Our target was a bacterial YHS domain protein, and the sequence we worked with may represent just one domain of it.

The target sequence: MENFMLSRRGLLLATGAVGLSGVARAVAPDSVKTTPVNTLGSDQTLAIRGYDPVAYFRDGGPRKGLKEHSVIRDEAVWRFASAENRKLFEADPGRYLPAYGGFCAYGTSRGYLVKIEPEAWSIVDGRLFLNYDLGVRATWLGDTTTYIARADGLWPKLMDRDIR

The starting design, a helical minibinder of 90 residues: QEEEMRELEQELTALMTVLFKIEDNPENAEERLKNVEKKLEEAEEELEELEENAGDDEEAEEKIERMKEFLEVLKKMVEDLKEKNEEAQQ

The site on the target consisted mostly of loops, which carried Leu40, Gly41, Ser42, Arg49, Tyr112 through Lys115, Glu117 and Tyr132. Helices contributed Tyr106, Arg110 and Val136. Every structure and every effect on binding described here was computed rather than measured. In each round, a script made one mutation in the best binder so far, which we'll call the current lead.

## Round 1: D80E

Per the model, D80E probably impaired recognition of the target. Asp80, on the binder's third helix, had hydrogen-bonded to the target's Tyr112, and the glutamate variant could not be placed with confidence. The charge was unchanged, so the extra methylene may have carried the carboxylate out of position.

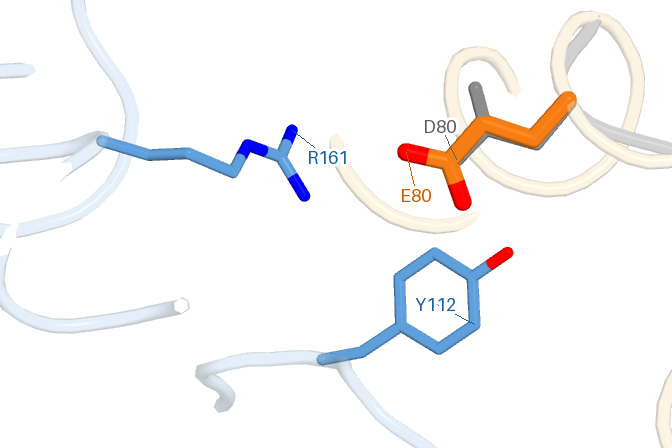
D80E laid onto the earlier pose, with the old side chain in gray, the new one in orange, and target Tyr112 and Arg161 in blue. These views use one predicted model apiece and draw its polar contacts as dashes; the discussion ignores those that don't recur across predictions.

## Round 2: E9L

The predicted effect of E9L was unfavorable for binding. On the binder's first helix, Glu9 had formed a salt bridge with target Lys115 while lying near the like-charged Glu117. Leucine gave no reliable pose, suggesting that the attraction to the lysine was worth more than any relief from repulsion.

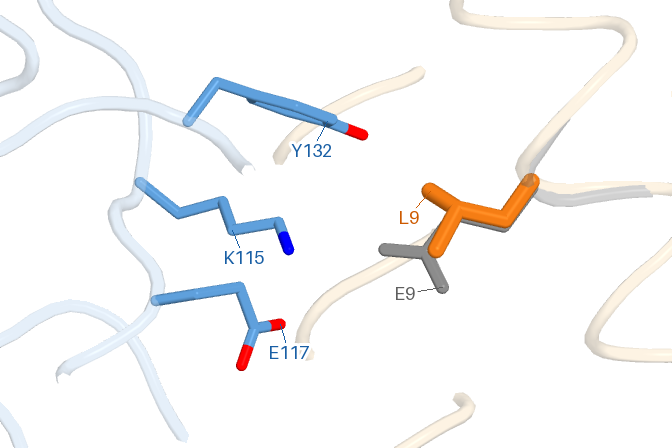
E9L laid onto the earlier pose, beside target Lys115, Glu117 and Tyr132.

## Round 3: D24W

With D24W, computed binding deteriorated relative to the current lead. Asp24, further along the first helix, had made a salt bridge with target Arg110. Tryptophan can stack against arginine, but no trustworthy complex emerged, so a bulky ring apparently could not stand in for the charge.

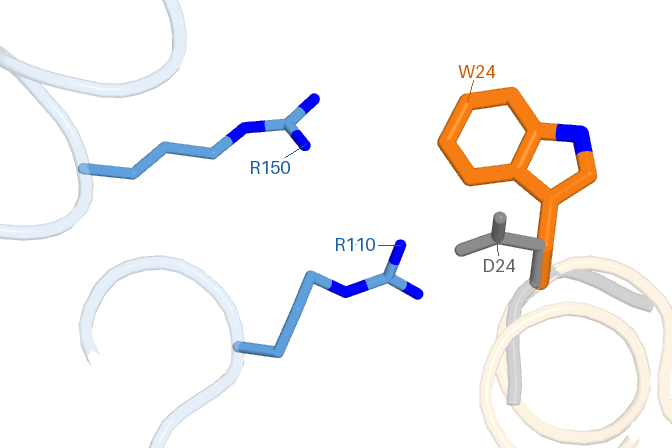
D24W laid onto the earlier pose, near target Arg110 and Arg150.

## Round 4: E72F

For E72F, the modelled effect on binding was about nil. Neither glutamate nor phenylalanine at this third-helix position kept steady contact with the target. The pose shifted, but the ring found no lasting partner, and we stayed with the starting design.

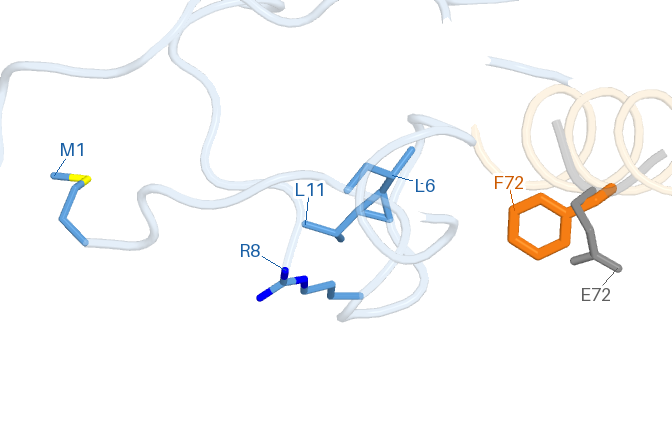
E72F, shown with target Met1, Leu6, Arg8 and Leu11.

## Round 5: K76Y

According to the model, K76Y probably weakened recognition. Lys76, on the binder's third helix, had no consistent contact with the target, yet tyrosine there left the pose uncertain. The contacts did not explain this one.

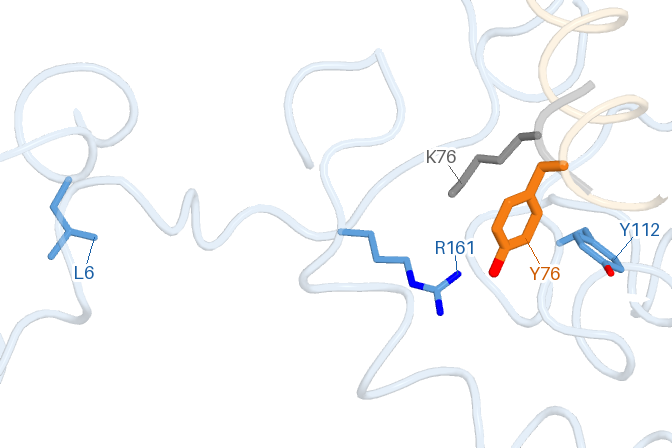
K76Y, shown with target Leu6, Tyr112 and Arg161.

## Round 6: E69D

E69D had a favorable predicted effect on binding and became the current lead. Glu69, on the third helix, had rested against target Leu40 and hydrogen-bonded to the backbone of Gly41. Aspartate kept the Leu40 contact and gave up the hydrogen bond. Perhaps the shorter acid fitted more comfortably against this loop, though the contacts alone did not account for the gain.

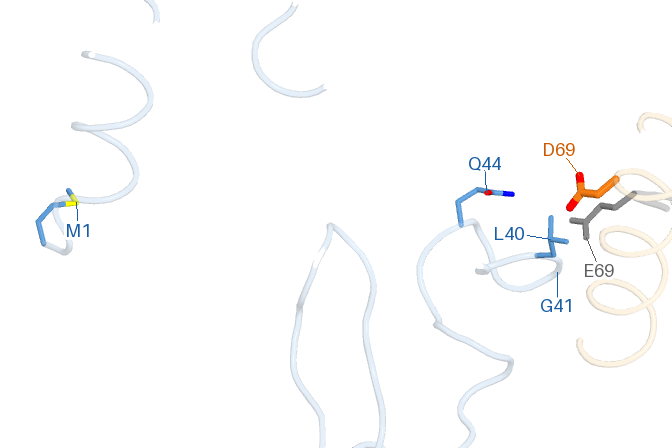
E69D, shown with target Met1, Leu40, Gly41 and Gln44.

## Round 7: E9H

Under E9H, modelled binding fell far below that of the current lead. The binder again lost the salt bridge from Glu9 to target Lys115, and again had no dependable pose. Histidine is polar but, like leucine, offers no negative charge, which pointed to the carboxylate as the useful feature.

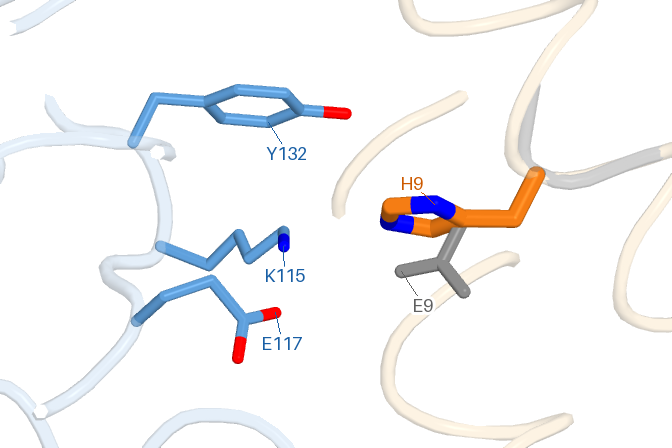
E9H laid onto the earlier pose, beside target Lys115, Glu117 and Tyr132.

## Round 8: M16F

The computed effect of M16F on binding came out as unfavorable. Met16, on the first helix, had packed against target Tyr132, and phenylalanine reached Val114 and Val136 as well. So touching more of the target was no guarantee of improvement. The rigid ring may have fitted this hydrophobic patch less well than flexible methionine.

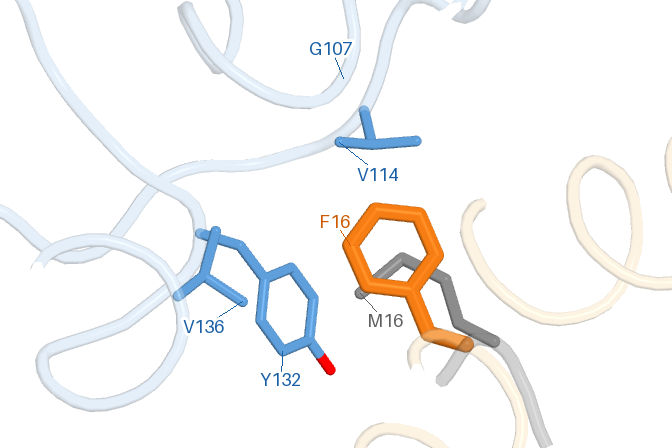
M16F among target Gly107, Val114, Tyr132 and Val136.

## Round 9: V73L

In the model, V73L probably did serious harm to recognition. Val73, on the third helix, had sat against target Tyr112 and Val114, and with leucine the binder could not be docked convincingly. Both side chains are hydrophobic, so the likely trouble was leucine's longer reach in a snug space.

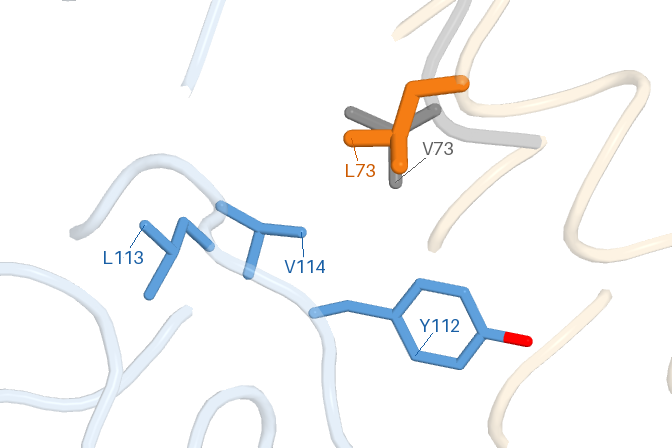
V73L, facing target Tyr112, Leu113 and Val114.

## Round 10: R66S

R66S was predicted to be unfavorable for binding. Arg66, on the third helix, had leaned against target Arg49 despite their shared charge, whereas serine made no steady contact. The pose moved: binder Phe20 picked up target Tyr112, Glu9 drew away from target Glu117, and Asp69 lost target Leu40. The long arginine side chain may have provided packing that outweighed the repulsion.

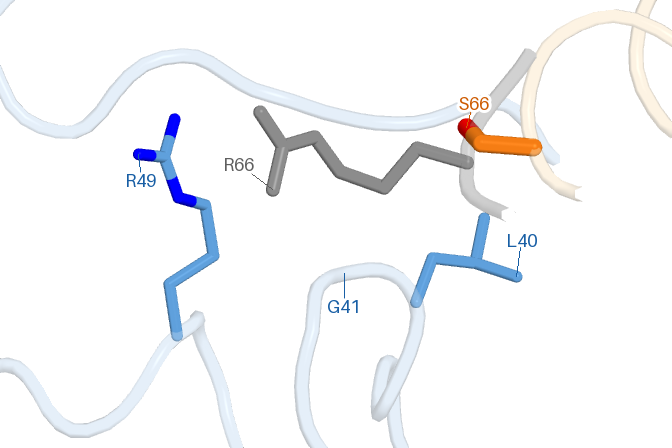
R66S, shown with target Leu40, Gly41 and Arg49.

## Round 11: M77L

With M77L, predicted binding dropped sharply from the current lead. Met77, on the third helix, had lain against target Tyr112, and the leucine variant had no credible pose. Methionine's unbranched chain and polarizable sulfur often suit aromatic rings, and branched leucine may have been unable to reproduce that fit.

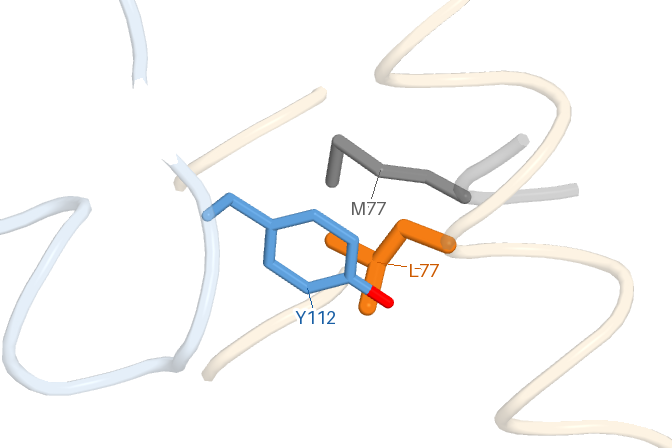
M77L beside target Tyr112.

## Round 12: E23M

For E23M, the modelled effect on binding was strongly unfavorable. Like its first-helix neighbor Asp24, Glu23 had formed a salt bridge with target Arg110. Methionine offered similar length without the charge, and confidence in the pose was lost. It seemed that neither acid could cover for the other.

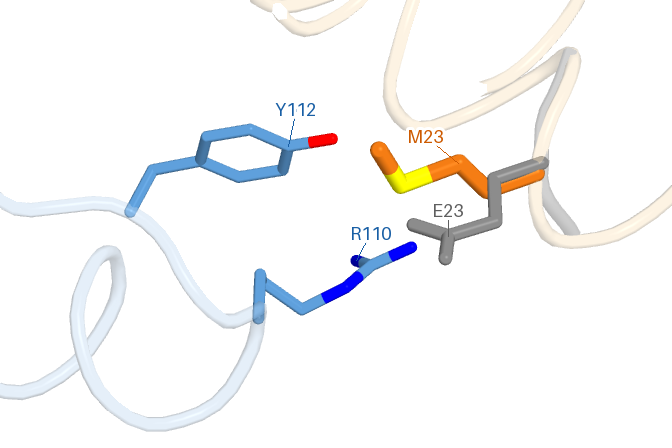
E23M laid onto the earlier pose, near target Arg110 and Tyr112.

## Round 13: M77F

Per the model, M77F probably impaired recognition severely. Phenylalanine might in principle have stacked on target Tyr112, where the binder's Met77 had packed, but it yielded no reliable complex. Taken with leucine, this suggested that the position needed methionine's shape and flexibility as well as a hydrophobic surface.

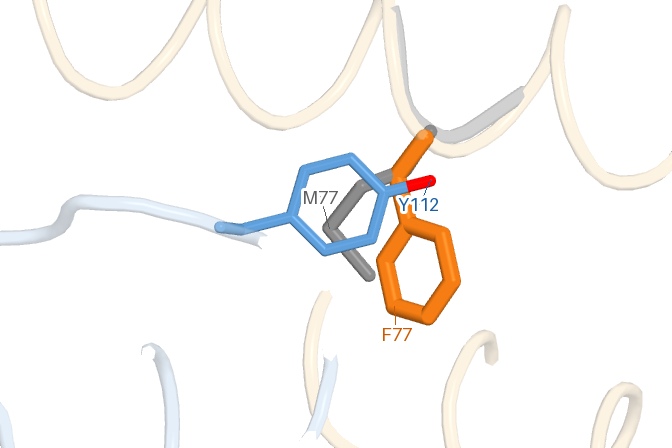
M77F laid onto the earlier pose, beside target Tyr112.

## Round 14: F20E

The predicted effect of F20E was highly unfavorable for binding. Phe20, on the first helix, had packed against target Tyr106 and Arg110, with a backbone hydrogen bond to that arginine. Glutamate left the placement unresolved. Even beside a positive charge, an acid was apparently no substitute for the ring's broad surface.

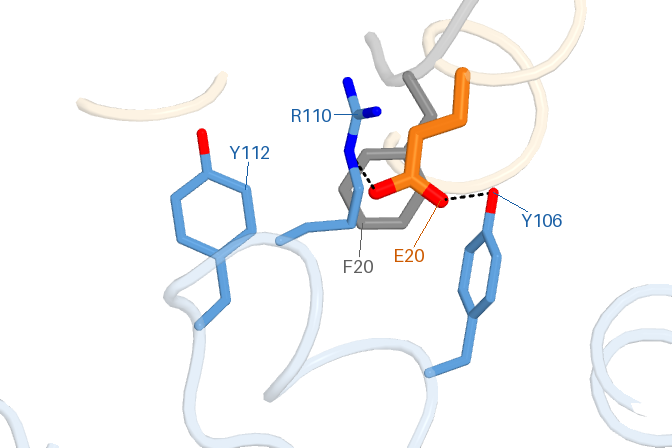
F20E, shown with target Tyr106, Arg110 and Tyr112.

## Round 15: T13G

With T13G, computed binding improved greatly, and this variant took over as the current lead. Thr13, on the first helix, had packed against target Tyr132 and hydrogen-bonded to it, while glycine only grazed Tyr132 and Val136.

The gains appeared nearby. Binder Glu9 acquired a backbone hydrogen bond with Tyr132, and Met16 reached target Val114 and Val136. On the third helix, Asp69 lost target Leu40 and Val73 lost Val114. Glycine usually costs a helix some stability, but here removing the side chain plausibly let the first helix settle closer to the target.

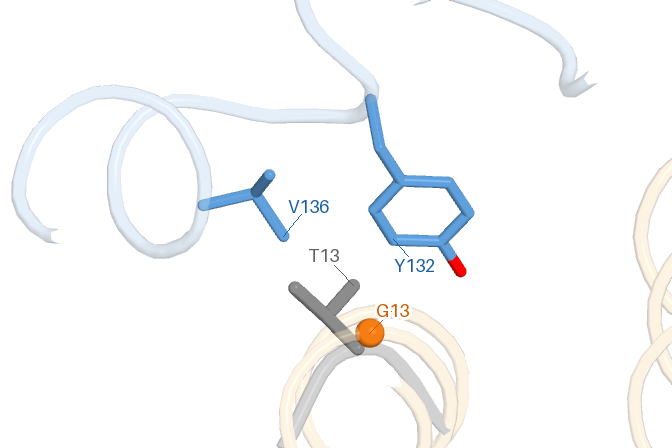
T13G with the old binder laid onto the new pose, near target Tyr132 and Val136.

## Round 16: N35A

The computed effect of N35A on binding was essentially null. The position lay on the binder's second helix, where neither asparagine nor alanine made steady contact with the target. We kept the current lead, with its asparagine.

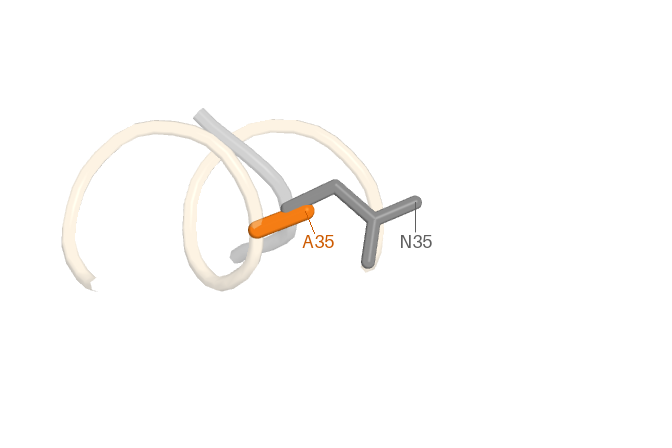
N35A, with no target residue close enough to be drawn.

## Round 17: F20I

According to the model, F20I probably caused a large loss of recognition. By now the binder's Phe20 packed against target Tyr106, Gly107, Arg110 and Tyr112, and still made its backbone hydrogen bond to Arg110. Isoleucine, like glutamate earlier, gave no dependable pose. Since it preserved the hydrophobic character, the missing ingredient was probably the flat aromatic ring.

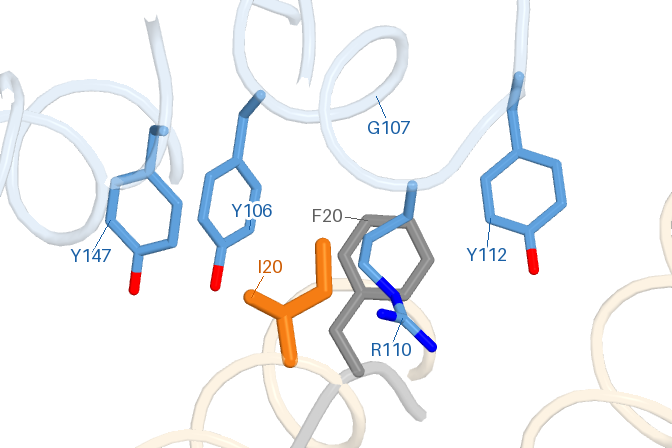
F20I among target Tyr106, Gly107, Arg110, Tyr112 and Tyr147.

## Round 18: M67N

M67N had a favorable predicted effect on binding and became the current lead. Met67, on the third helix, had made no steady target contact, and asparagine only brushed target Lys115. Around it, binder Arg66 and Asp69 gained packing on target Leu40, and Phe70 on Lys115. Meanwhile, binder Met16 lost target Val136, and Phe20 lost both Gly107 and its backbone hydrogen bond to Arg110. The benefit may have been indirect, coming from a reseating of the third helix.

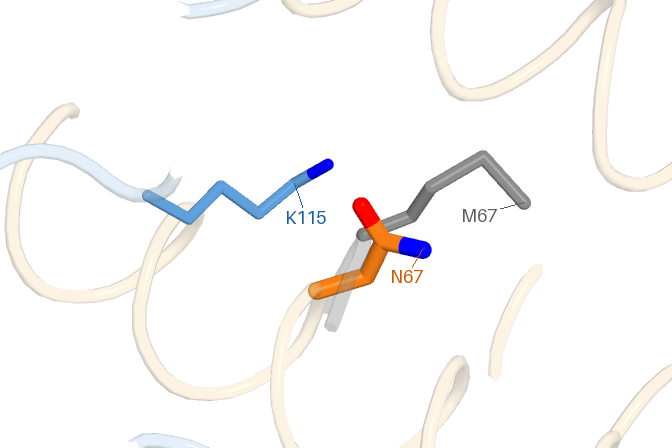
M67N beside target Lys115.

## What this target wanted

The best design overall carried E69D, T13G and M67N. It had a confidently modelled interface and far better predicted binding than the starting design.

The final sequence: QEEEMRELEQELGALMTVLFKIEDNPENAEERLKNVEKKLEEAEEELEELEENAGDDEEAEEKIERNKDFLEVLKKMVEDLKEKNEEAQQ

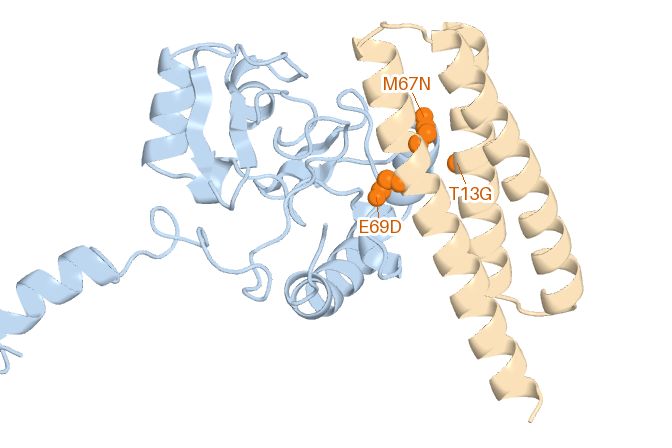
The final complex, with the target in pale blue, the binder in pale orange, and the side chains that differ from the start as orange spheres.

On the binder's first helix, the predictions favored acids facing the target's positive charges: Glu9 for Lys115, and both Glu23 and Asp24 for Arg110. Between them, they favored aromatic Phe20 against target Tyr106, Arg110 and Tyr112, flexible Met16 against Val114 and Tyr132, and glycine at position 13 to leave room near Tyr132.

On the third helix, the predictions favored compact Val73, pliable Met77 and short, hydrogen-bonding Asp80 around target Tyr112. They also preferred a long arginine at 66 against target Leu40 and Arg49, a short acid at 69 against Leu40, and asparagine over methionine at 67. Binder Phe70 packed on target Val114, Lys115 and Tyr132, while Glu62 and Glu65 met Gly41 and Ser42, with Glu62 hydrogen-bonding to the serine. Those positions were never mutated, so their preferences remained untested.

The changes to avoid, by these predictions, were neutralizing the salt-bridging acids, removing the ring at 20, cutting Arg66 back to serine, and putting longer or stiffer side chains at 16, 73, 76, 77 or 80. Each retained mutation had made a side chain smaller, and the model generally favored a close fit over added bulk.